# Fitting a helical minibinder to a Paraglaciecola lipoprotein component

A surface that mixes hydrocarbon with charge poses a double problem: a binder must cover the nonpolar groups while finding partners for the polar groups it shields from water. Such a site lies on the ABC-type transport auxiliary lipoprotein component domain-containing protein from Paraglaciecola, the target of the 66-residue minibinder examined here. All structures and binding outcomes were computed, and none was measured.

Target sequence: MVGLSACSTKPLDVNYYVLSPPKPVEHIKHKDDVRQVKLNKIMLADYLRQSSIAMQVAENQMYFSRQDVWAESLETAILSALLRDLNQNTTIQYSSYQSPDTHTDNISLTIHIESFHASDKSKVVSSGRYWLFDPIKPKKLEKPFYFSLTLEQDGYSHAISQQRQLLSLLAKDIQLELDQWNVTTSQH

Starting binder: SEENETPEAKRERLELIQLIKHAAEKKGGIVSLILSDARGEAKRIGRSPEWLEEVYRRLKREAEAQ

Predicted starting complex, target first:
Amino acid sequence: MVGLSACSTKPLDVNYYVLSPPKPVEHIKHKDDVRQVKLNKIMLADYLRQSSIAMQVAENQMYFSRQDVWAESLETAILSALLRDLNQNTTIQYSSYQSPDTHTDNISLTIHIESFHASDKSKVVSSGRYWLFDPIKPKKLEKPFYFSLTLEQDGYSHAISQQRQLLSLLAKDIQLELDQWNVTTSQH
Amino acid sequence: SEENETPEAKRERLELIQLIKHAAEKKGGIVSLILSDARGEAKRIGRSPEWLEEVYRRLKREAEAQ
Repeated sequence: MVGLSACSTKPLDVNYYVLSPPKPVEHIKHKDDVRQVKLNKIMLADYLRQSSIAMQVAENQMYFSRQDVWAESLETAILSALLRDLNQNTTIQYSSYQSPDTHTDNISLTIHIESFHASDKSKVVSSGRYWLFDPIKPKKLEKPFYFSLTLEQDGYSHAISQQRQLLSLLAKDIQLELDQWNVTTSQH
Repeated sequence: SEENETPEAKRERLELIQLIKHAAEKKGGIVSLILSDARGEAKRIGRSPEWLEEVYRRLKREAEAQ
């Protein structure tokens, strides 16, 4: 129905999405006397530094949703999701760069997300690289990653759930790498 | 024909048609994501869901006829 009003005020209905569904209270704070892996600020490719949900519609073409947007910055959402997953099923303790830190010997984890979107191959993809640095041994590693999952249902809720799962795959990859590093817990 | 459509209204309609065409040229789950935006834009500019579905079906047939 086309209106003849000189000034249309029909608002665009905006849907806000969170990457992680709400869950019960998170795991209790890590022990202060244990060496930690510090997850630094998440580095994002430029196209990810906006609220519009991105999707790849051709080899070199992106489409940015006008109505379906992230409820918080992807940097914040990815940091929170990764910390949750990294701290599951492990004796290694992971903390945010934002947490107060009295240890100077923490292992540093830096992650650069270069791709994080639904694609025209009906998959969600994540790619980039991460860096690990242990100042004590010393030891360092730079490792690229690429993960994809198939879109099996219609709609943004499923696509976002699959994108959340890509972060779980990344977290598992990092955990397996650090398990090989034999991170030592402090004795106190 | 245009039916006395303003230039601004024509631009909005043509942009929406291009978004619908984008969806018609794709397959799989990505189509539902693009169509979600198309439905919202159609609502914003006063186009019915039936109009959108008809445009989509027409453009889908055209894409498949190639």

The binder met the target through two helices and their connecting loop. Each variant was made from the running best, initially this starting design, and compared with it.

## The connecting loop and the second helix

G28L replaced a binder loop glycine that only grazed target Ser122. The replacement was predicted to weaken binding to the target and was dropped. The variant could not be placed reliably; perhaps the turn needed glycine's backbone freedom or lacked room for leucine.

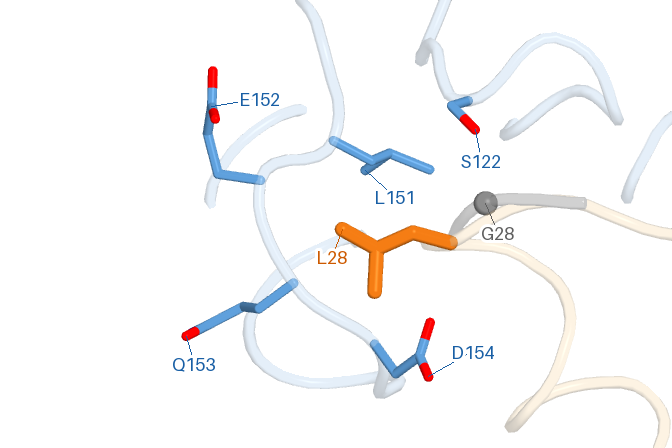
G28L near target Ser122, Leu151 and Gln153, with the old side chain gray, the new one orange and target residues blue. The close-ups each come from a single predicted structure, whose polar contacts are dashed; only those that persist from model to model count as bonds in the text.

I45T changed a second-helix isoleucine with no consistent target contact. Predicted affinity stayed about the same, and the running best was retained. Thr45 merely brushed target Ser8, suggesting a peripheral position.

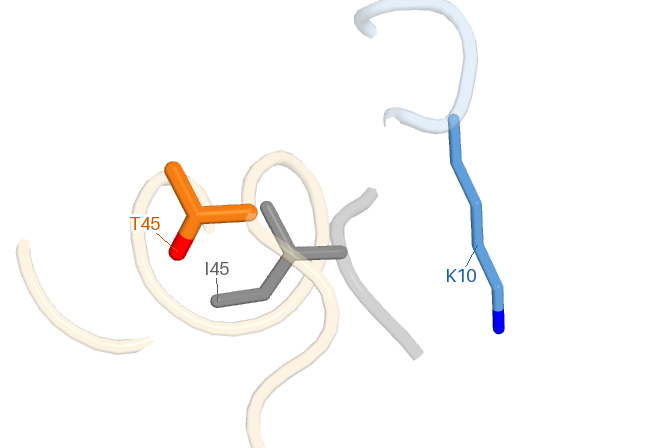
I45T with target Lys10.

L33Y and E41K altered the same helix, where Leu33 packed against target Met55, Gly155, Tyr156 and Ala159, and Glu41 formed a salt bridge with target Arg66. The variant was expected to bind far less strongly and was discarded. No dependable complex emerged. Tyrosine may have crowded the leucine's pocket, or lysine may have repelled the arginine.

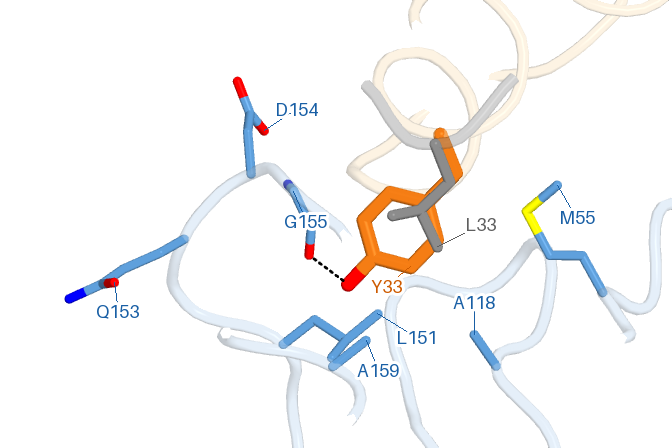
L33Y among target Met55, Ala118, Gly155 and Ala159.

T6P changed a binder loop residue with no regular target contact, while R44E changed a second-helix arginine that rested on target Leu12, near the like charge of target Arg66. Together they greatly improved predicted binding, and the variant became the running best. Glu44 still lay against Leu12, and Pro6 stayed out of the interface. Binder His22 gained a hydrogen bond to the target Val57 backbone and binder Ile34 met target Met55, though binder Lys26 lost its salt bridge to target Asp120. Relief of repulsion or stiffening by proline might have helped, but neither replacement was tested alone.

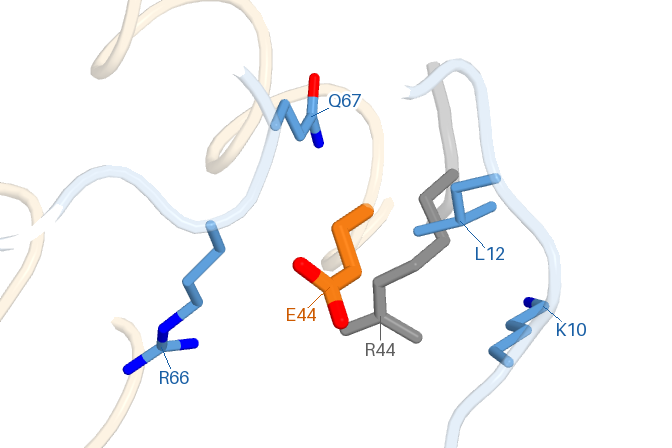
R44E beside target Lys10, Leu12, Arg66 and Gln67.

## The surface around target Val57

K26R replaced the binder loop lysine that hydrogen-bonded to the target Val57 backbone and lay against target Asp120. It was predicted to weaken binding severely, so Lys26 stayed. The variant's placement was uncertain. Since the charge was conserved, arginine's broader tip may have been the difficulty.

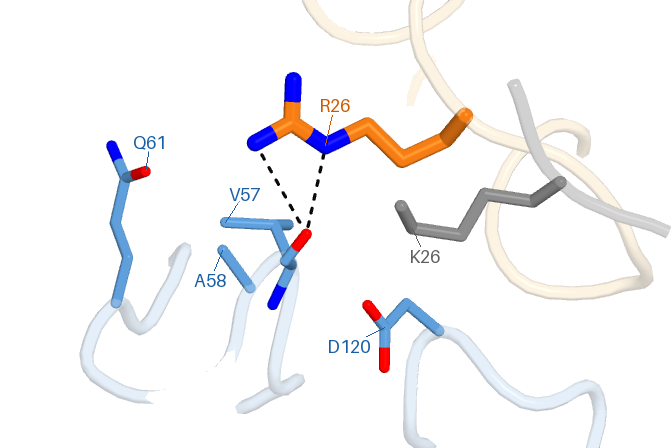
K26R near target Val57, Ala58, Gln61 and Asp120.

H22Y and S32N came next. First-helix His22 packed against target Val57 and hydrogen-bonded to its backbone; second-helix Ser32 rested on target Asp154 and bonded to the target Gly155 backbone. Predicted affinity fell sharply, and neither replacement was kept. No reliable arrangement was found, and either larger side chain could have disturbed a backbone hydrogen bond.

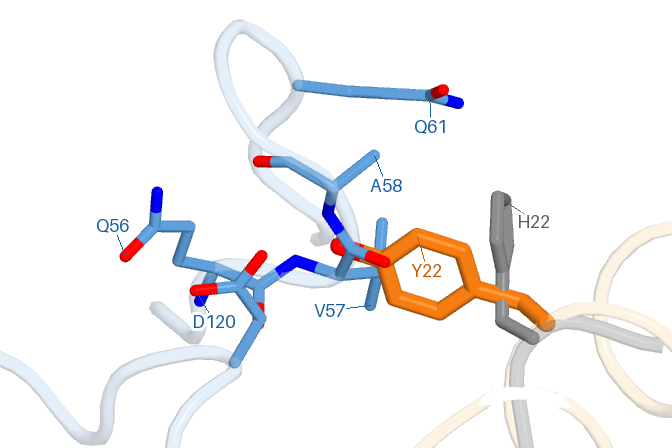
H22Y, laid onto the earlier design's pose, near target Val57, Gln61 and Asp120.

K26I put a branched hydrocarbon in place of the binder lysine spanning target Val57 and Asp120. The variant was expected to bind much less strongly and was set aside. Ile26 packed against Val57 but could not hydrogen-bond through its side chain, and binder His22 and Lys27 lost their bonds to target Val57 and Ser122. Extra nonpolar contact apparently did not make up for the disrupted polar network.

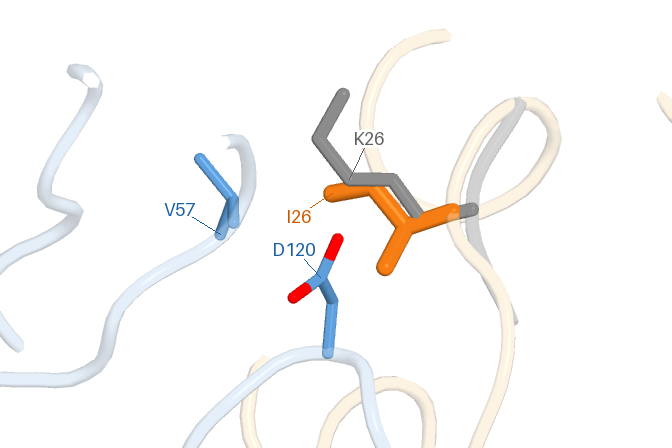
K26I near target Val57 and Asp120, with the old binder laid onto the new pose.

H22Y was then made alone, replacing the binder histidine bonded to target Val57. It greatly weakened predicted binding, and histidine remained. Tyr22 lay against target Tyr63 instead, while binder Lys26 and Lys27 lost their holds on target Val57, Asp120 and Ser122. The long, hydroxyl-tipped ring may have displaced the loop. This replacement was enough to account for the earlier paired loss, leaving S32N unjudged.

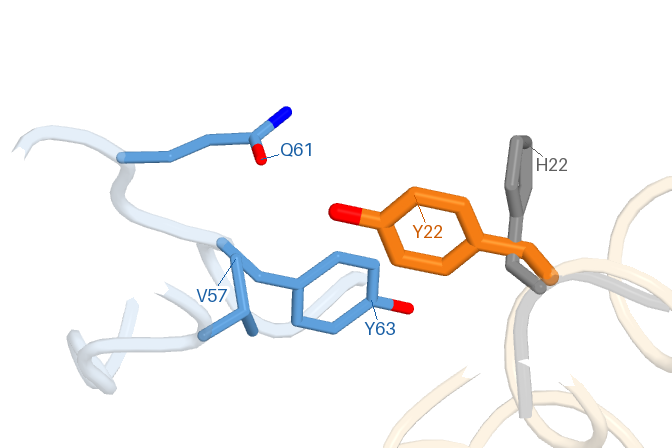
H22Y near target Val57, Gln61 and Tyr63, with the old binder laid onto the new pose.

## The central patch and its charged rim

E41L and E44D changed binder Glu41, which bonded to target Tyr63 and Arg66, and binder Glu44, which rested on target Leu12. The pair was predicted to leave binding about as it was and was not adopted. Leu41 packed against Arg66, while Asp44 only skimmed target Thr9, Lys10 and Pro11. The salt bridge thus seemed dispensable, possibly because leucine could cover the arginine's hydrocarbon stem.

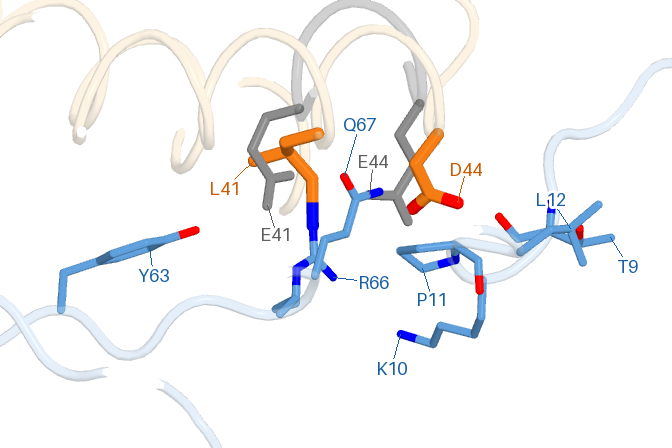
E41L and E44D near target Lys10, Leu12, Tyr63 and Arg66.

L19M and I34Y replaced first-helix Leu19, which lay against target Tyr63, and second-helix Ile34, which covered target Met55 and Val57. Predicted affinity dropped steeply, and the running best stood. The complex could not be modelled with confidence. A poor fit for the bulky tyrosine was plausible, but methionine could also have contributed.

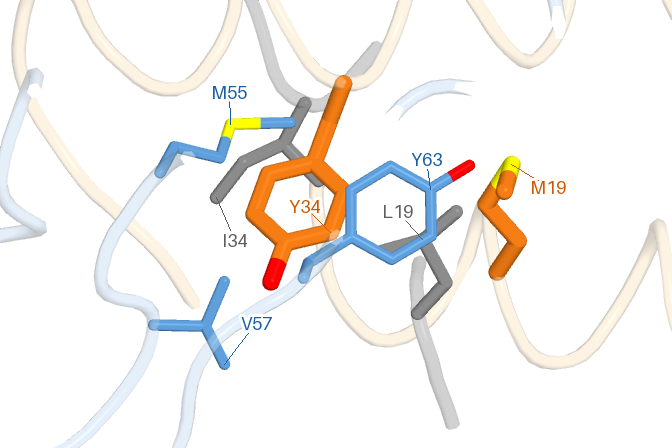
L19M and I34Y with target Met55, Val57 and Tyr63.

K26R was paired with I30E. Binder Lys26 touched target Val57 and Asp120, and binder Ile30 nestled among target Met55, Ala118, Ser119 and Ser122. The variant was expected to bind far less strongly and was dropped. Its position on the target was unresolved. Burying glutamate would probably be costly, but K26R alone had already caused a large predicted loss.

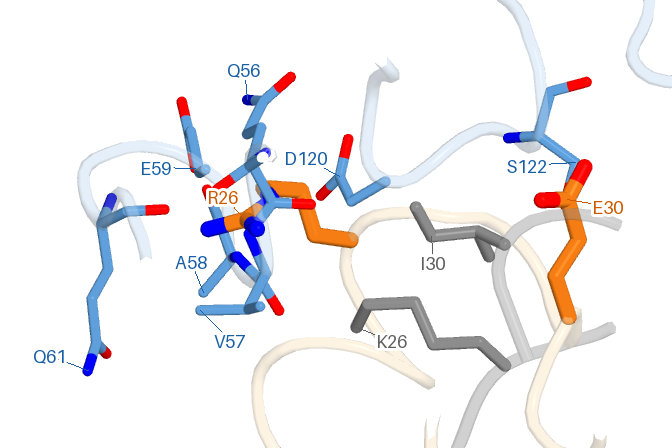
K26R and I30E, laid onto the earlier design's pose, near target Met55, Val57, Asp120 and Ser122.

H22R and D37Y replaced the binder histidine at target Val57 and a second-helix aspartate. Asp37 contacted target Met55 and Tyr63, hydrogen-bonded to target Ser65 and Tyr156, and sat near the like charge of target Asp68. The pair markedly weakened predicted binding and was discarded. No trustworthy complex resulted; either larger residue might have overfilled its site.

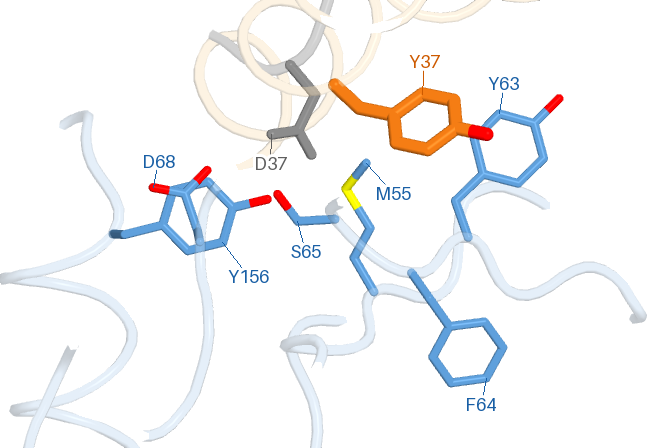
D37Y among target Met55, Tyr63, Ser65, Asp68 and Tyr156.

E44K reversed the charge of the binder glutamate resting on target Leu12. It was predicted to weaken binding greatly, so Glu44 stayed. The variant had no well-defined placement. Repulsion from target Arg66 was conceivable, but the starting design had docked with arginine here, so charge alone was an incomplete explanation.

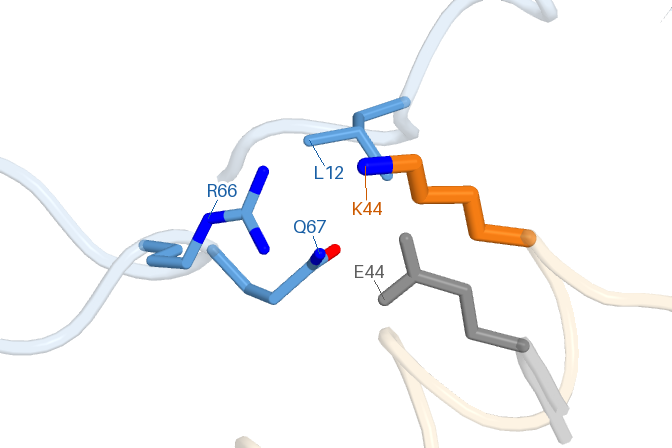
E44K beside target Leu12, Arg66 and Gln67.

I34K and E44D changed binder Ile34, against target Met55 and Val57, and binder Glu44, against target Leu12. Predicted affinity went down sharply, and neither was carried forward. Docking was again uncertain. Because E44D had been tolerated alongside E41L, the likelier cause was lysine's charge on a nonpolar patch.

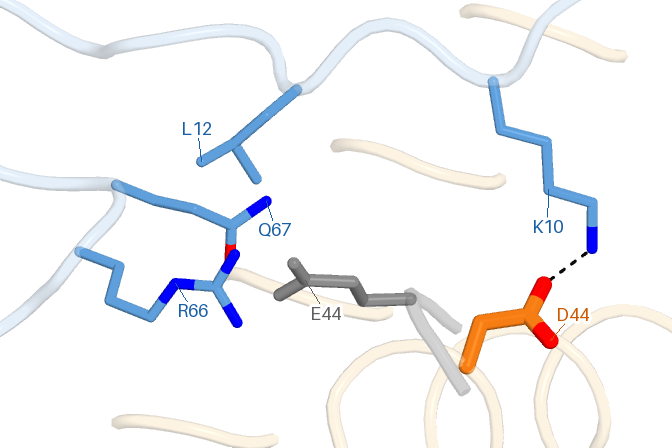
E44D near target Lys10, Leu12, Arg66 and Gln67.

## Along the second helix

G29P replaced the glycine near the start of this helix, whose backbone bonded to target Ser122, while E44R restored arginine at the position touching target Leu12. The variant was expected to bind more strongly and became the running best. Pro29 packed against target Leu151 and Gln153, and Arg44 against target Arg66 despite their like charges. Proline suits a helix's first turn and may have added both rigidity and contact, although its effect was not isolated. Evidently the design did not require a negative charge at position 44.

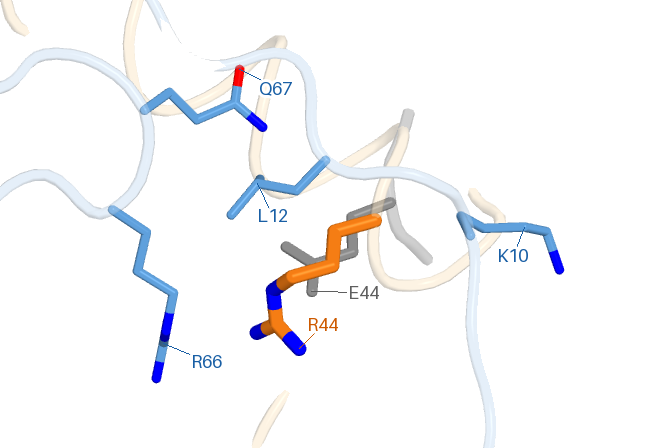
E44R near target Lys10, Leu12, Arg66 and Gln67.

D37N substituted an amide for the binder carboxylate that bonded to target Ser65 and Tyr156, close to target Asp68. It improved predicted binding and joined the running best. Asn37 kept those hydrogen bonds and still packed against target Tyr63. Binder Ser36 gained bonds to target Gln67, and binder Lys26 left target Val57 and regained its salt bridge with target Asp120. The likely benefit was removal of repulsion from Asp68 with little change in shape.

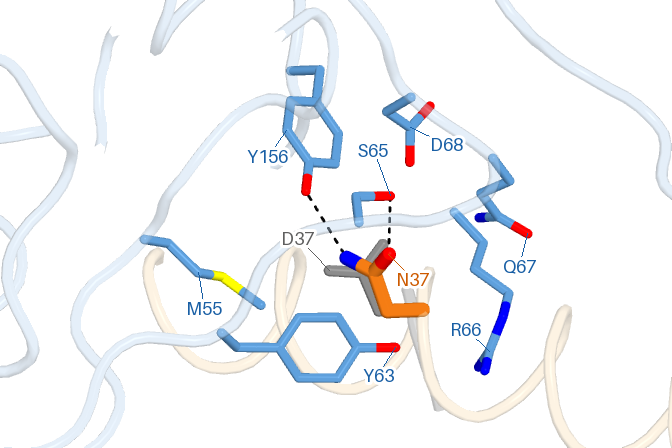
D37N among target Tyr63, Ser65, Gln67, Asp68 and Tyr156.

## The flanks of the interface

L19S and K43R replaced binder Leu19, against target Tyr63, and binder Lys43, salt-bridged to target Asp13. They were predicted to weaken binding greatly and were not kept. Ser19 made no lasting contact, Arg43 only grazed target Lys10 and Asp13, and binder His22 lost its bond to target Val57. Loosening either flank could have caused the decline.

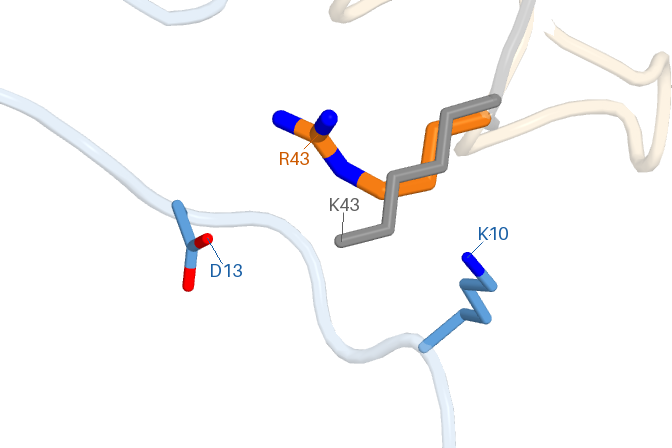
K43R near target Lys10 and Asp13.

H22F and K26E changed binder His22, bonded to target Val57 and Gln61, and binder Lys26, paired with target Asp120 but near positively charged target Lys121. Predicted affinity stayed about the same, and the running best was retained. Phe22 packed against target Val57, Ala58 and Gln61; Glu26 bonded to the Lys121 backbone, though close to Asp120's like charge. These new contacts may have offset those lost. Unlike tyrosine, phenylalanine had no hydroxyl to accommodate, but the surrounding sequence also differed.

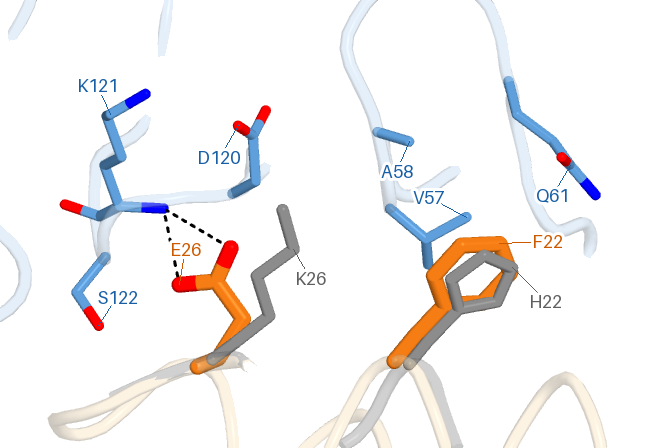
H22F and K26E near target Val57, Ala58, Gln61, Asp120 and Lys121.

## What the predictions favored

The overall best design carried T6P, G29P and D37N, with position 44 back at arginine. Its interface was modelled confidently, and its predicted binding was far better than that of the starting design.

Best binder: SEENEPPEAKRERLELIQLIKHAAEKKGPIVSLILSNARGEAKRIGRSPEWLEEVYRRLKREAEAQ

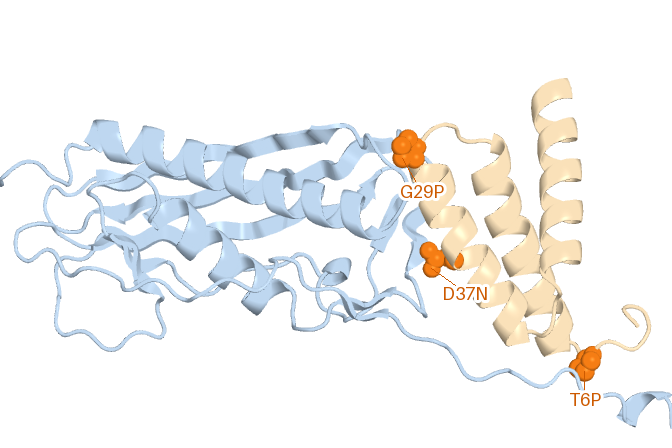
The final complex, with the target pale blue, the binder pale orange and side chains differing from the start as orange spheres.

The predictions favored an aliphatic center: binder Leu33 and Ile34 over target Met55, Ile30 beside target Ala118, and Leu19 on target Tyr63. Variants bringing charge or aromatic bulk to positions 30, 33 or 34 fared badly, though always with a second replacement. The clearest preference was at binder position 37, for a small, neutral amide that bonded to target Ser65 and Tyr156 without repelling Asp68.

Around the binder loop, the predictions supported Gly28, Pro29, and His22 with Lys26, although Phe22 with Glu26 did about as well. Pro6 and Pro29 each arrived in a paired gain, so their individual value remained uncertain. At the rim, the best design kept Lys43 paired with target Asp13, while position 41 tolerated leucine and position 44 followed no simple charge rule. The single replacements to avoid, on these predictions, were tyrosine at 22, arginine or isoleucine at 26, leucine at 28 and lysine at 44.